Client: This site has a cysteine sitting in a helix among leucines and alanines. It belongs to a putative signal transducing protein from Oligoflexus sp., possibly just one domain of it.

The target sequence is: MNANIKKWVLLTSFSDRLQADLAACAIRGSGIRVELKSDDAGGLYPPLTVAYGVELYVPEEQLDHAKELLQGISDA

My starting nanobody is: EVQLVESGGGLVQAGGSLRLSCAASGSLFNILAMGWYRQAPGKQRVVVASIASGGVIDYSNSVKGRFTISRDNAKNTVYLQMNSLKPEDTAVYYCWLIKINLPFYWGQGTQVTVSS

Computed backbone of the complex, before any changes:
């Protein structure tokens, strides 16, 4: 049931899939829903995004909470 | 600064068990999550298990039901109990830790080799 999701918004992206997966684990552990986009638009494109990066999306209403967790996200 | 030291890896026959440990030291406040990832030769690094500071646990589908992650907060140590091991579990296993503001930390890894 998508009871309260009006809009998914981009939170951040990582060029390293592992870092995206780890960040998603941490964000979900704080009660924030996260969807990762590593394959384009319903699978119409090749899954080359695994090689180029992963985007993290959160519900619009949780964006501010998610940003607090990501304060100071570095490329390290 | 955080340091993570993995131990407990080794050689084991298929169907066997191993317990990995990860001791964390340094600045250990504001931890959001800890966990394990692994990398087999020629394969991508994949998350195996995670445990958030609030207790939420997640596993990859390939290990669900066979592996158990746990944390001992008094020792700042995370464990990975690996049961019913298969040759495809052969990999270097790395402990990882993420803090608020999401700085990432990981150790040097411990080799797990499962013979058929």
């Amino acid at each position: 049931m998508n009871a309260n999701i009006k809009k998914w918004v981009l939170l951040t992206s990582f060029s390293d899939r592992l870092q995206a997966d780890l960040a998603a684990c941490a964000i979900r552990g704080s009660g924030i829903r996260v969807e990762l986009k590593s394959d384009d638009a319903g699978g119409l494109y090749p899954p080359l995004t695994v090689a180029y990066g992963v985007e993290l999306y959160v519900p619009e209403e949780q964006l501010d909470h998610a940003k607090e967790l990501l304060q100071g996200i570095s490329d390290a | 600064e955080v340091q993570l030291v993995e131990s407990g890896g080794g050689l084991v026959q298929a169907g066997g068990s191993l317990r990995l440990s990860c001791a964390a030291s340094g600045s250990l406040f504001n931890i959001l999550a800890m966990g394990w990832y692994r990398q087999a030769p020629g394969k991508q690094r994949v998350v195996v298990a995670s445990i958030a500071s609030g207790g939420v646990i997640d596993y990859s589908n390939s290990v669900k039901g066979r592996f158990t992650i746990s944390r001992d907060n008094a020792k700042n140590t995370v464990y990975l109990q690996m049961n019913s091991l298969k040759p495809e579990d052969t990999a270097v296993y790395y402990c990882w830790l993420i803090k608020i503001n999401l700085p990432f930390y990981w150790g040097q890894g411990t080799q797990v080799t499962v013979s058929s």

How do they meet?

Consultant: Every structure and outcome here is a computed prediction, with no laboratory measurement behind it. Numbering runs sequentially along each chain, without an antibody scheme. The target helix bearing Leu22, Cys25, Ala26 and Gly29 lies against the binder's CDR loops and framework, while CDR3 also reaches target Leu69.

Client: Would the nanobody bind better or worse after Ala52 to Gly and Asn101 to Gly?

Consultant: Neither, it should be similar, so the parent sequence stays. In CDR2, Gly52 only grazes target Gly29, which alanine rested on. In CDR3, Gly101 keeps the backbone hydrogen bond to target Leu69 but leaves Gln71 and Gly72. Binder Asp58 gains a salt bridge to target Arg28, perhaps compensating.

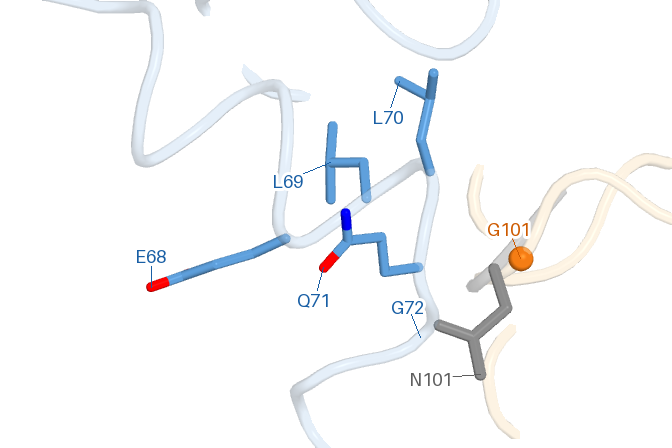
Asn101 to Gly near target Leu69, Gln71 and Gly72, with the old side chain gray, the new orange and target residues blue. The close-ups each come from a single predicted structure, whose polar contacts are dashed; some don't hold up in repeat predictions, and the text doesn't count them.

Client: Is Ile98 to Glu a gain, a loss or neutral?

Consultant: A large predicted loss, with no reliable pose. This CDR3 isoleucine lies against target Leu22 and Ala26, nonpolar neighbors that probably cannot accommodate a charge.

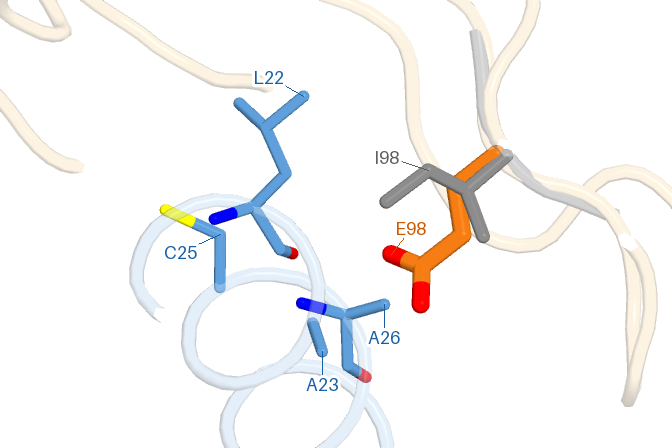
Ile98 to Glu, overlaid on the earlier pose, near target Leu22 and Ala26.

Client: With Ala52 to Asp and Leu102 to Pro, would it lose grip?

Consultant: Yes, its predicted grip loosens greatly, and no convincing pose remains. Aspartate puts a charge where alanine met target Gly29. Proline constrains CDR3 and removes the leucine touching target Leu70. Either could be responsible.

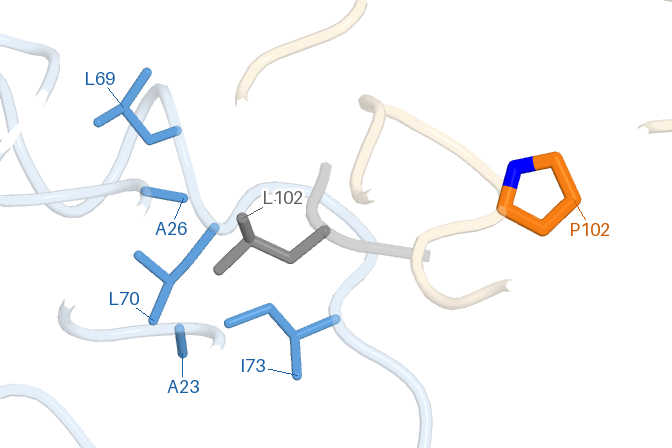
Leu102 to Pro, overlaid on the earlier pose, near target Leu69 and Leu70.

Client: Better or worse after Ser53 to Pro and Ile98 to Val?

Consultant: Better, in the prediction, and this becomes the parent sequence. Position 53 in CDR2 has no lasting target contact either way. Val98 still meets target Leu22 and Ala26, while binder Ile100 gains target Leu69 and binder Phe104 gains target Ala23. The smaller valine may let CDR3 settle closer, though this design cannot separate the swaps.

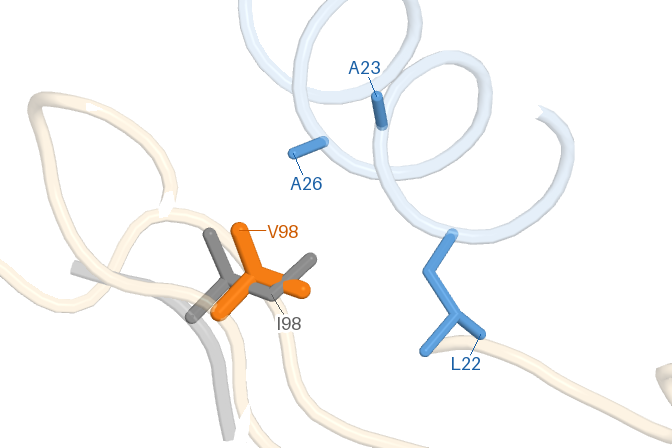
Ile98 to Val beside target Leu22, Ala23 and Ala26.

Client: How would you label Leu32 to Phe with Phe104 to Tyr?

Consultant: A large predicted loss, without a dependable pose. In the parent sequence, CDR1's Leu32 spans target Ala26 and Leu69, and CDR3's Phe104 nestles among target Phe14, Gln19, Leu22 and Ala23. An added ring or hydroxyl could crowd these spots.

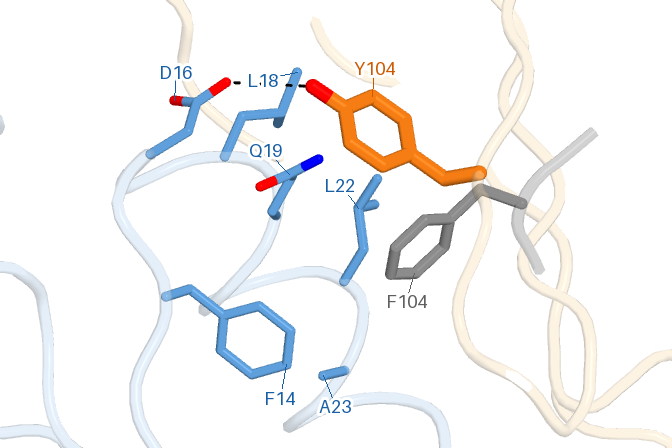
Phe104 to Tyr near target Phe14, Gln19, Leu22 and Ala23.

Client: Would Leu32 to Met with Ala52 to Leu cost it grip?

Consultant: Yes, the modelled grip is far looser, and the pose is uncertain. Methionine changes the shape against target Ala26 and Leu69. Leucine adds bulk opposite target Gly29, whose lack of a side chain allows a close approach. I suspect crowding, but neither swap is isolated.

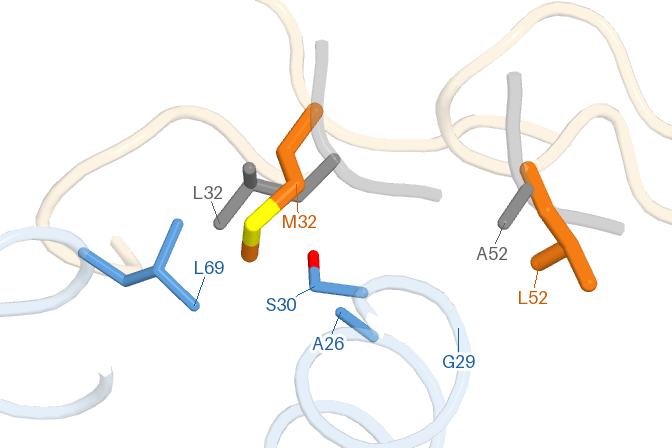
Leu32 to Met and Ala52 to Leu near target Ala26, Gly29 and Leu69.

Client: Better or worse with Ala33 to Leu and Asn101 to Asp?

Consultant: Much worse, apparently, with no trustworthy pose predicted. CDR1's Ala33 touches target Ala26, where leucine may not fit. Asn101 bonds to the backbone of target Leu69 and touches Leu70, and aspartate could be repelled by the carbonyls there.

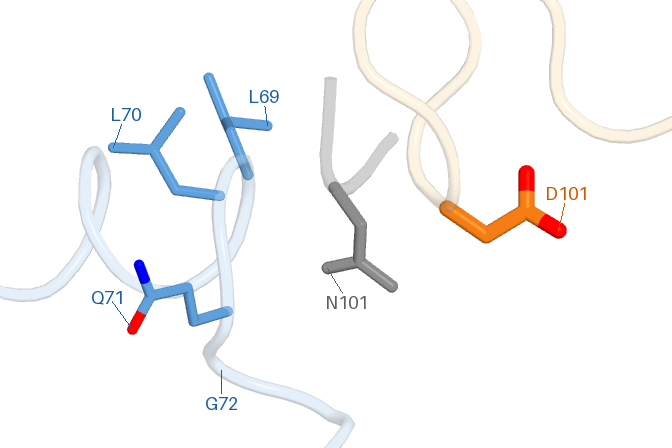
Asn101 to Asp, overlaid on the earlier pose, near target Leu69 and Leu70.

Client: Gain, loss or neutral for Ile100 to Leu?

Consultant: Predicted neutral, so the parent sequence stands. Both side chains rest on target Leu69, suggesting that branching matters little at this CDR3 position.

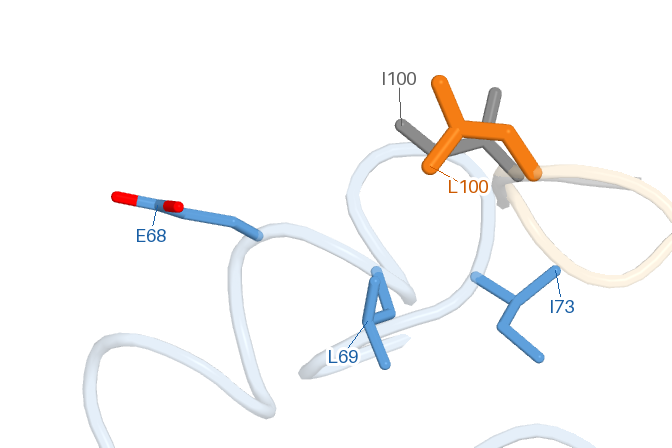
Ile100 to Leu beside target Glu68, Leu69 and Ile73.

Client: Would it lose grip with Leu32 to Gln and Phe104 to Met?

Consultant: Yes, its grip is expected to loosen. Gln32 keeps target Ala26 and hydrogen bonds to Ser30, but loses Leu69. Met104 keeps target Gln19, Leu22 and Ala23, but loses Phe14. Binder Ile100 also leaves target Leu69. The new bond seemingly cannot repay the lost nonpolar contact.

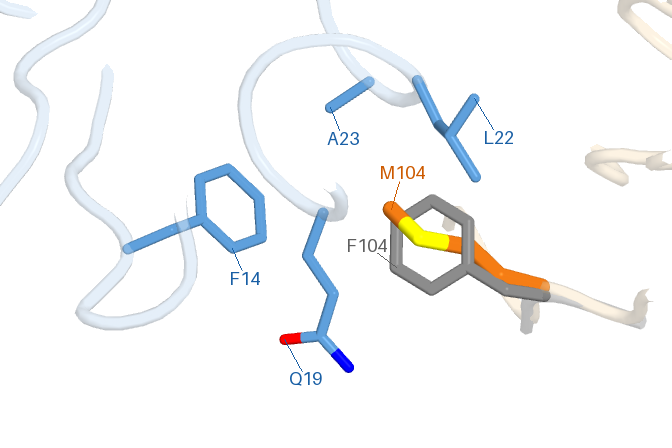
Phe104 to Met near target Phe14, Gln19, Leu22 and Ala23.

Client: Better or worse after Val56 to Glu and Ile100 to Arg?

Consultant: Neither, the prediction is similar, and neither is kept. In CDR2, Glu56 only brushes target Gly29, where valine sat. Arg100 trades target Leu69 for a salt bridge with Glu68, perhaps an even exchange.

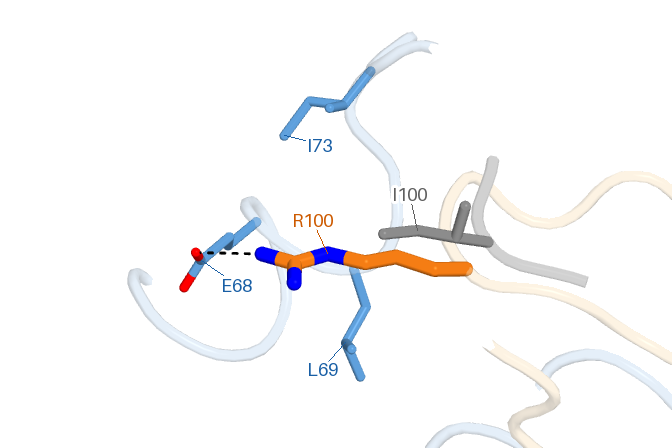
Ile100 to Arg near target Glu68 and Leu69.

Client: How would you label Val98 to Ile?

Consultant: A large predicted loss. Isoleucine keeps target Leu22 but loses Ala26. Binder Asn101 loses its backbone bond to target Leu69, and binder Phe104 leaves target Phe14 and Ala23. With Pro53 still present, this isolates valine's value: one extra carbon seems to lever CDR3 away.

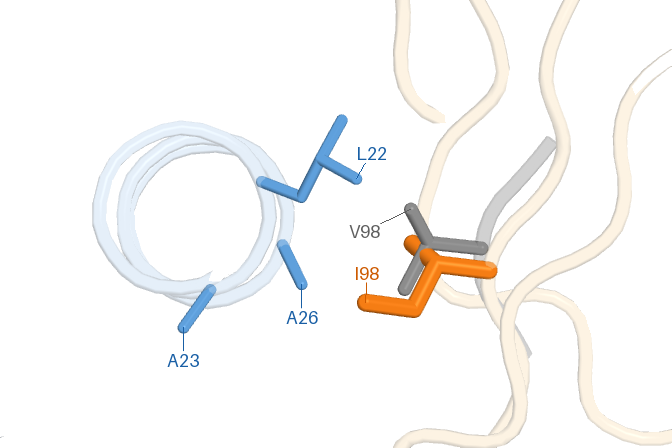
Val98 to Ile beside target Leu22, Ala23 and Ala26.

Client: Would Asn101 to Gly alone loosen its grip?

Consultant: No, its predicted grip tightens, giving a new parent sequence. The contact with target Leu70 goes, but the backbone bond to Leu69 stays. Glycine may adopt the required backbone shape more easily. Its earlier neutral showing came alongside Gly52, on a different parent sequence.

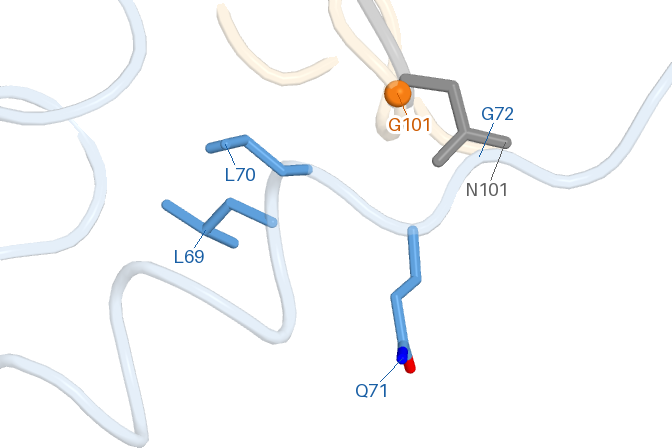
Asn101 to Gly near target Leu69, Leu70 and Gly72.

Client: Better or worse after Leu102 to Gly?

Consultant: Worse, by prediction. Leucine lies against target Phe14 and Leu70, whereas glycine merely skims Ile73, probably leaving that nonpolar patch uncovered.

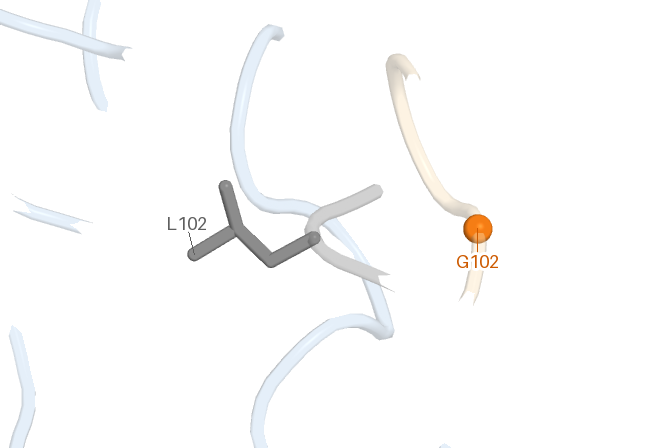
Leu102 to Gly, with the old binder overlaid on the new pose and no target residue near enough to draw.

Client: Gain, loss or neutral for Ala33 to Tyr with Ala52 to His?

Consultant: A large predicted loss, with no credible pose. The alanines sit against target Ala26 and Gly29 respectively, and a ring at either could hold the binder off the helix.

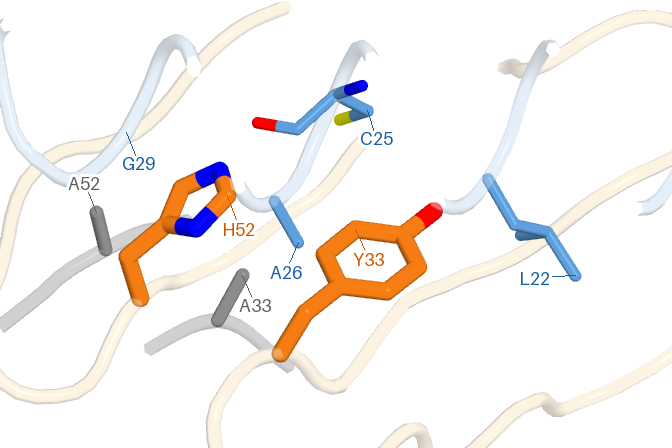
Ala33 to Tyr and Ala52 to His near target Cys25, Ala26 and Gly29.

Client: Would it lose grip with Trp96 to Leu and Leu102 to Met?

Consultant: Yes, the computed grip falls sharply and the pose is unresolved. Trp96 in CDR3 covers target Leu22 and Cys25 with a broad ring that leucine probably cannot replace. Methionine may also fit target Phe14 and Leu70 less well than Leu102 does, so the blame is uncertain.

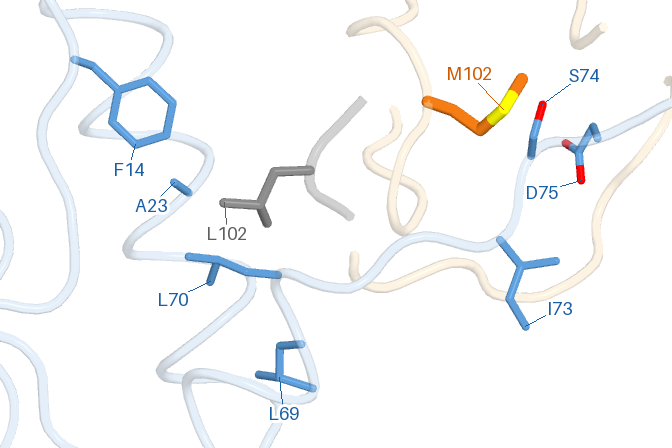
Leu102 to Met, overlaid on the earlier pose, near target Phe14 and Leu70.

Client: Better or worse after Val56 to Ile?

Consultant: Neither, it should be similar, so valine stays. Both touch target Gly29, and the extra carbon finds no new partner.

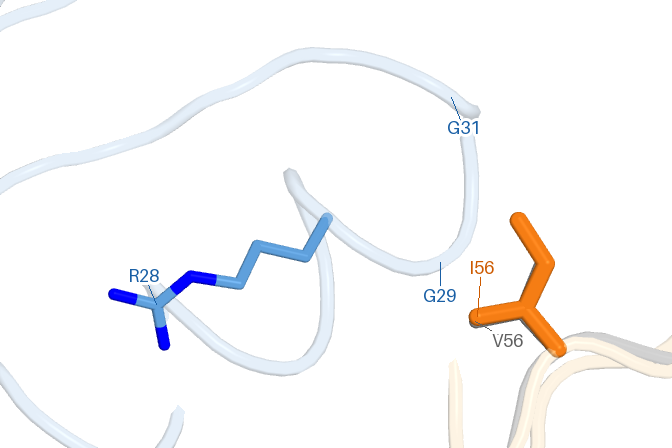
Val56 to Ile near target Arg28 and Gly29.

Client: And your label for Ser27 to Ile with Val56 to Gln?

Consultant: Predicted neutral, leaving the parent sequence unchanged. Position 27 in CDR1 makes no persistent target contact before or after. Gln56 swaps valine's firmer contact for a light touch on target Arg28 and Gly29, suggesting a tolerant edge of the interface.

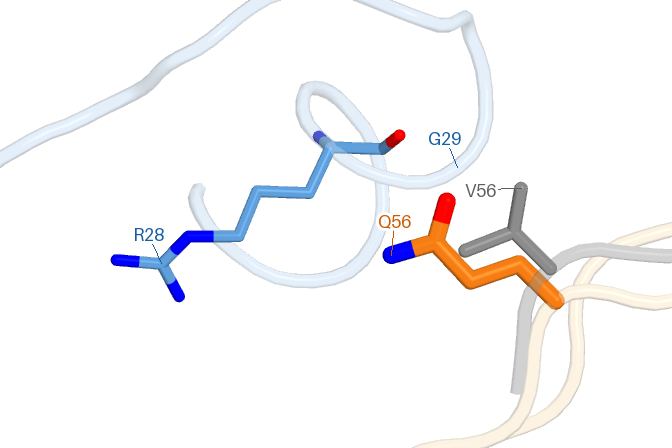
Val56 to Gln near target Arg28 and Gly29.

Client: Would Leu102 to Tyr lose grip?

Consultant: Yes, its modelled grip loosens. Tyrosine gives up target Phe14 and Leu70 and finds no stable replacement. Since glycine also fares worse, this spot seems to prefer a medium-sized nonpolar side chain.

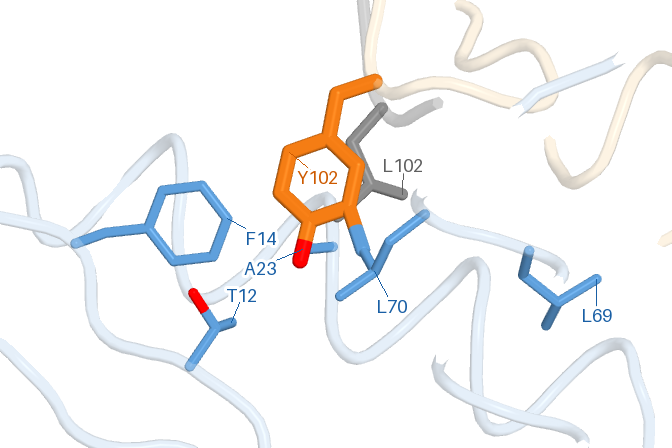
Leu102 to Tyr near target Phe14, Ala23 and Leu70.

Client: Better or worse after Met34 to Glu and Pro103 to Ile?

Consultant: Better, by prediction, and both enter the parent sequence. Neither position, in CDR1 and CDR3 respectively, touches the target consistently before or after, so their own contacts don't explain it. Binder Ile100 gains target Ile73 and Ser74, perhaps through a reshaped loop, but neither swap can take sole credit.

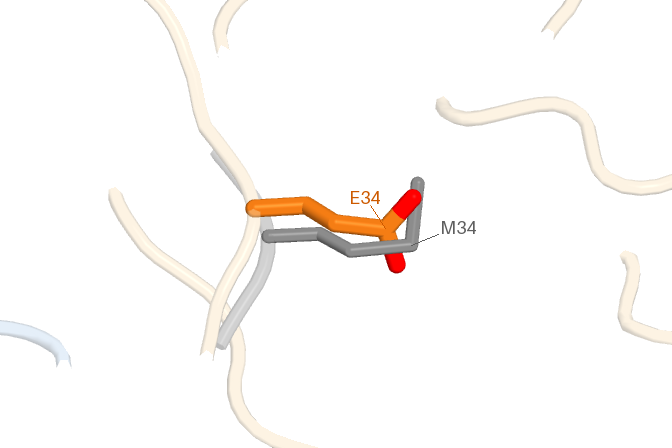
Met34 to Glu, with no target residue near enough to draw.

Client: Which design is best overall?

Consultant: That one, carrying Glu34, Pro53, Val98, Gly101 and Ile103. It is predicted to bind far better than the start, with a confidently modelled interface.

Its sequence is: EVQLVESGGGLVQAGGSLRLSCAASGSLFNILAEGWYRQAPGKQRVVVASIAPGGVIDYSNSVKGRFTISRDNAKNTVYLQMNSLKPEDTAVYYCWLVKIGLIFYWGQGTQVTVSS

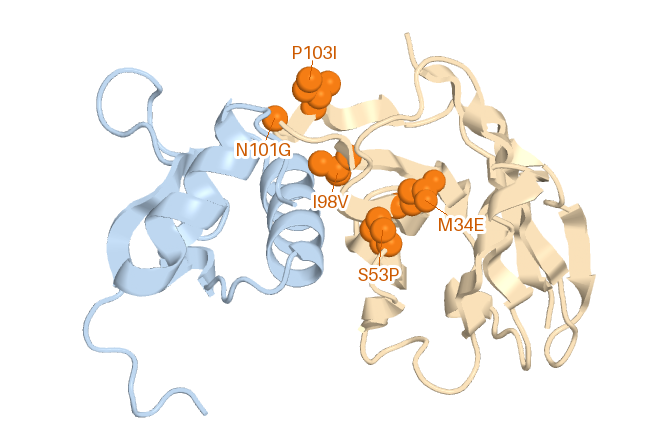
The final complex, target pale blue and binder pale orange, with side chains that differ from the start as orange spheres.

Client: So what does this target want from a binder?

Consultant: The predictions favor close nonpolar cover of its helix. That means binder Trp96 over target Leu22 and Cys25, compact Val98 against target Leu22 and Ala26, and aromatic Phe104 beside target Phe14 and Ala23. Binder Leu32 and Leu102 cover target Leu69 and Leu70, while binder Gly101 supplies a backbone hydrogen bond. In the framework, Tyr37 and Arg45 meet target Leu18, with Arg45 also forming a salt bridge to target Asp16.

Binder positions 56 and 100 tolerate variety. The predictions argue against charge or extra bulk at 98, and against glycine or tyrosine at 102. They also favor keeping 33 and 52 small, although that evidence, like that for 32, 96 and 104, comes only from paired swaps.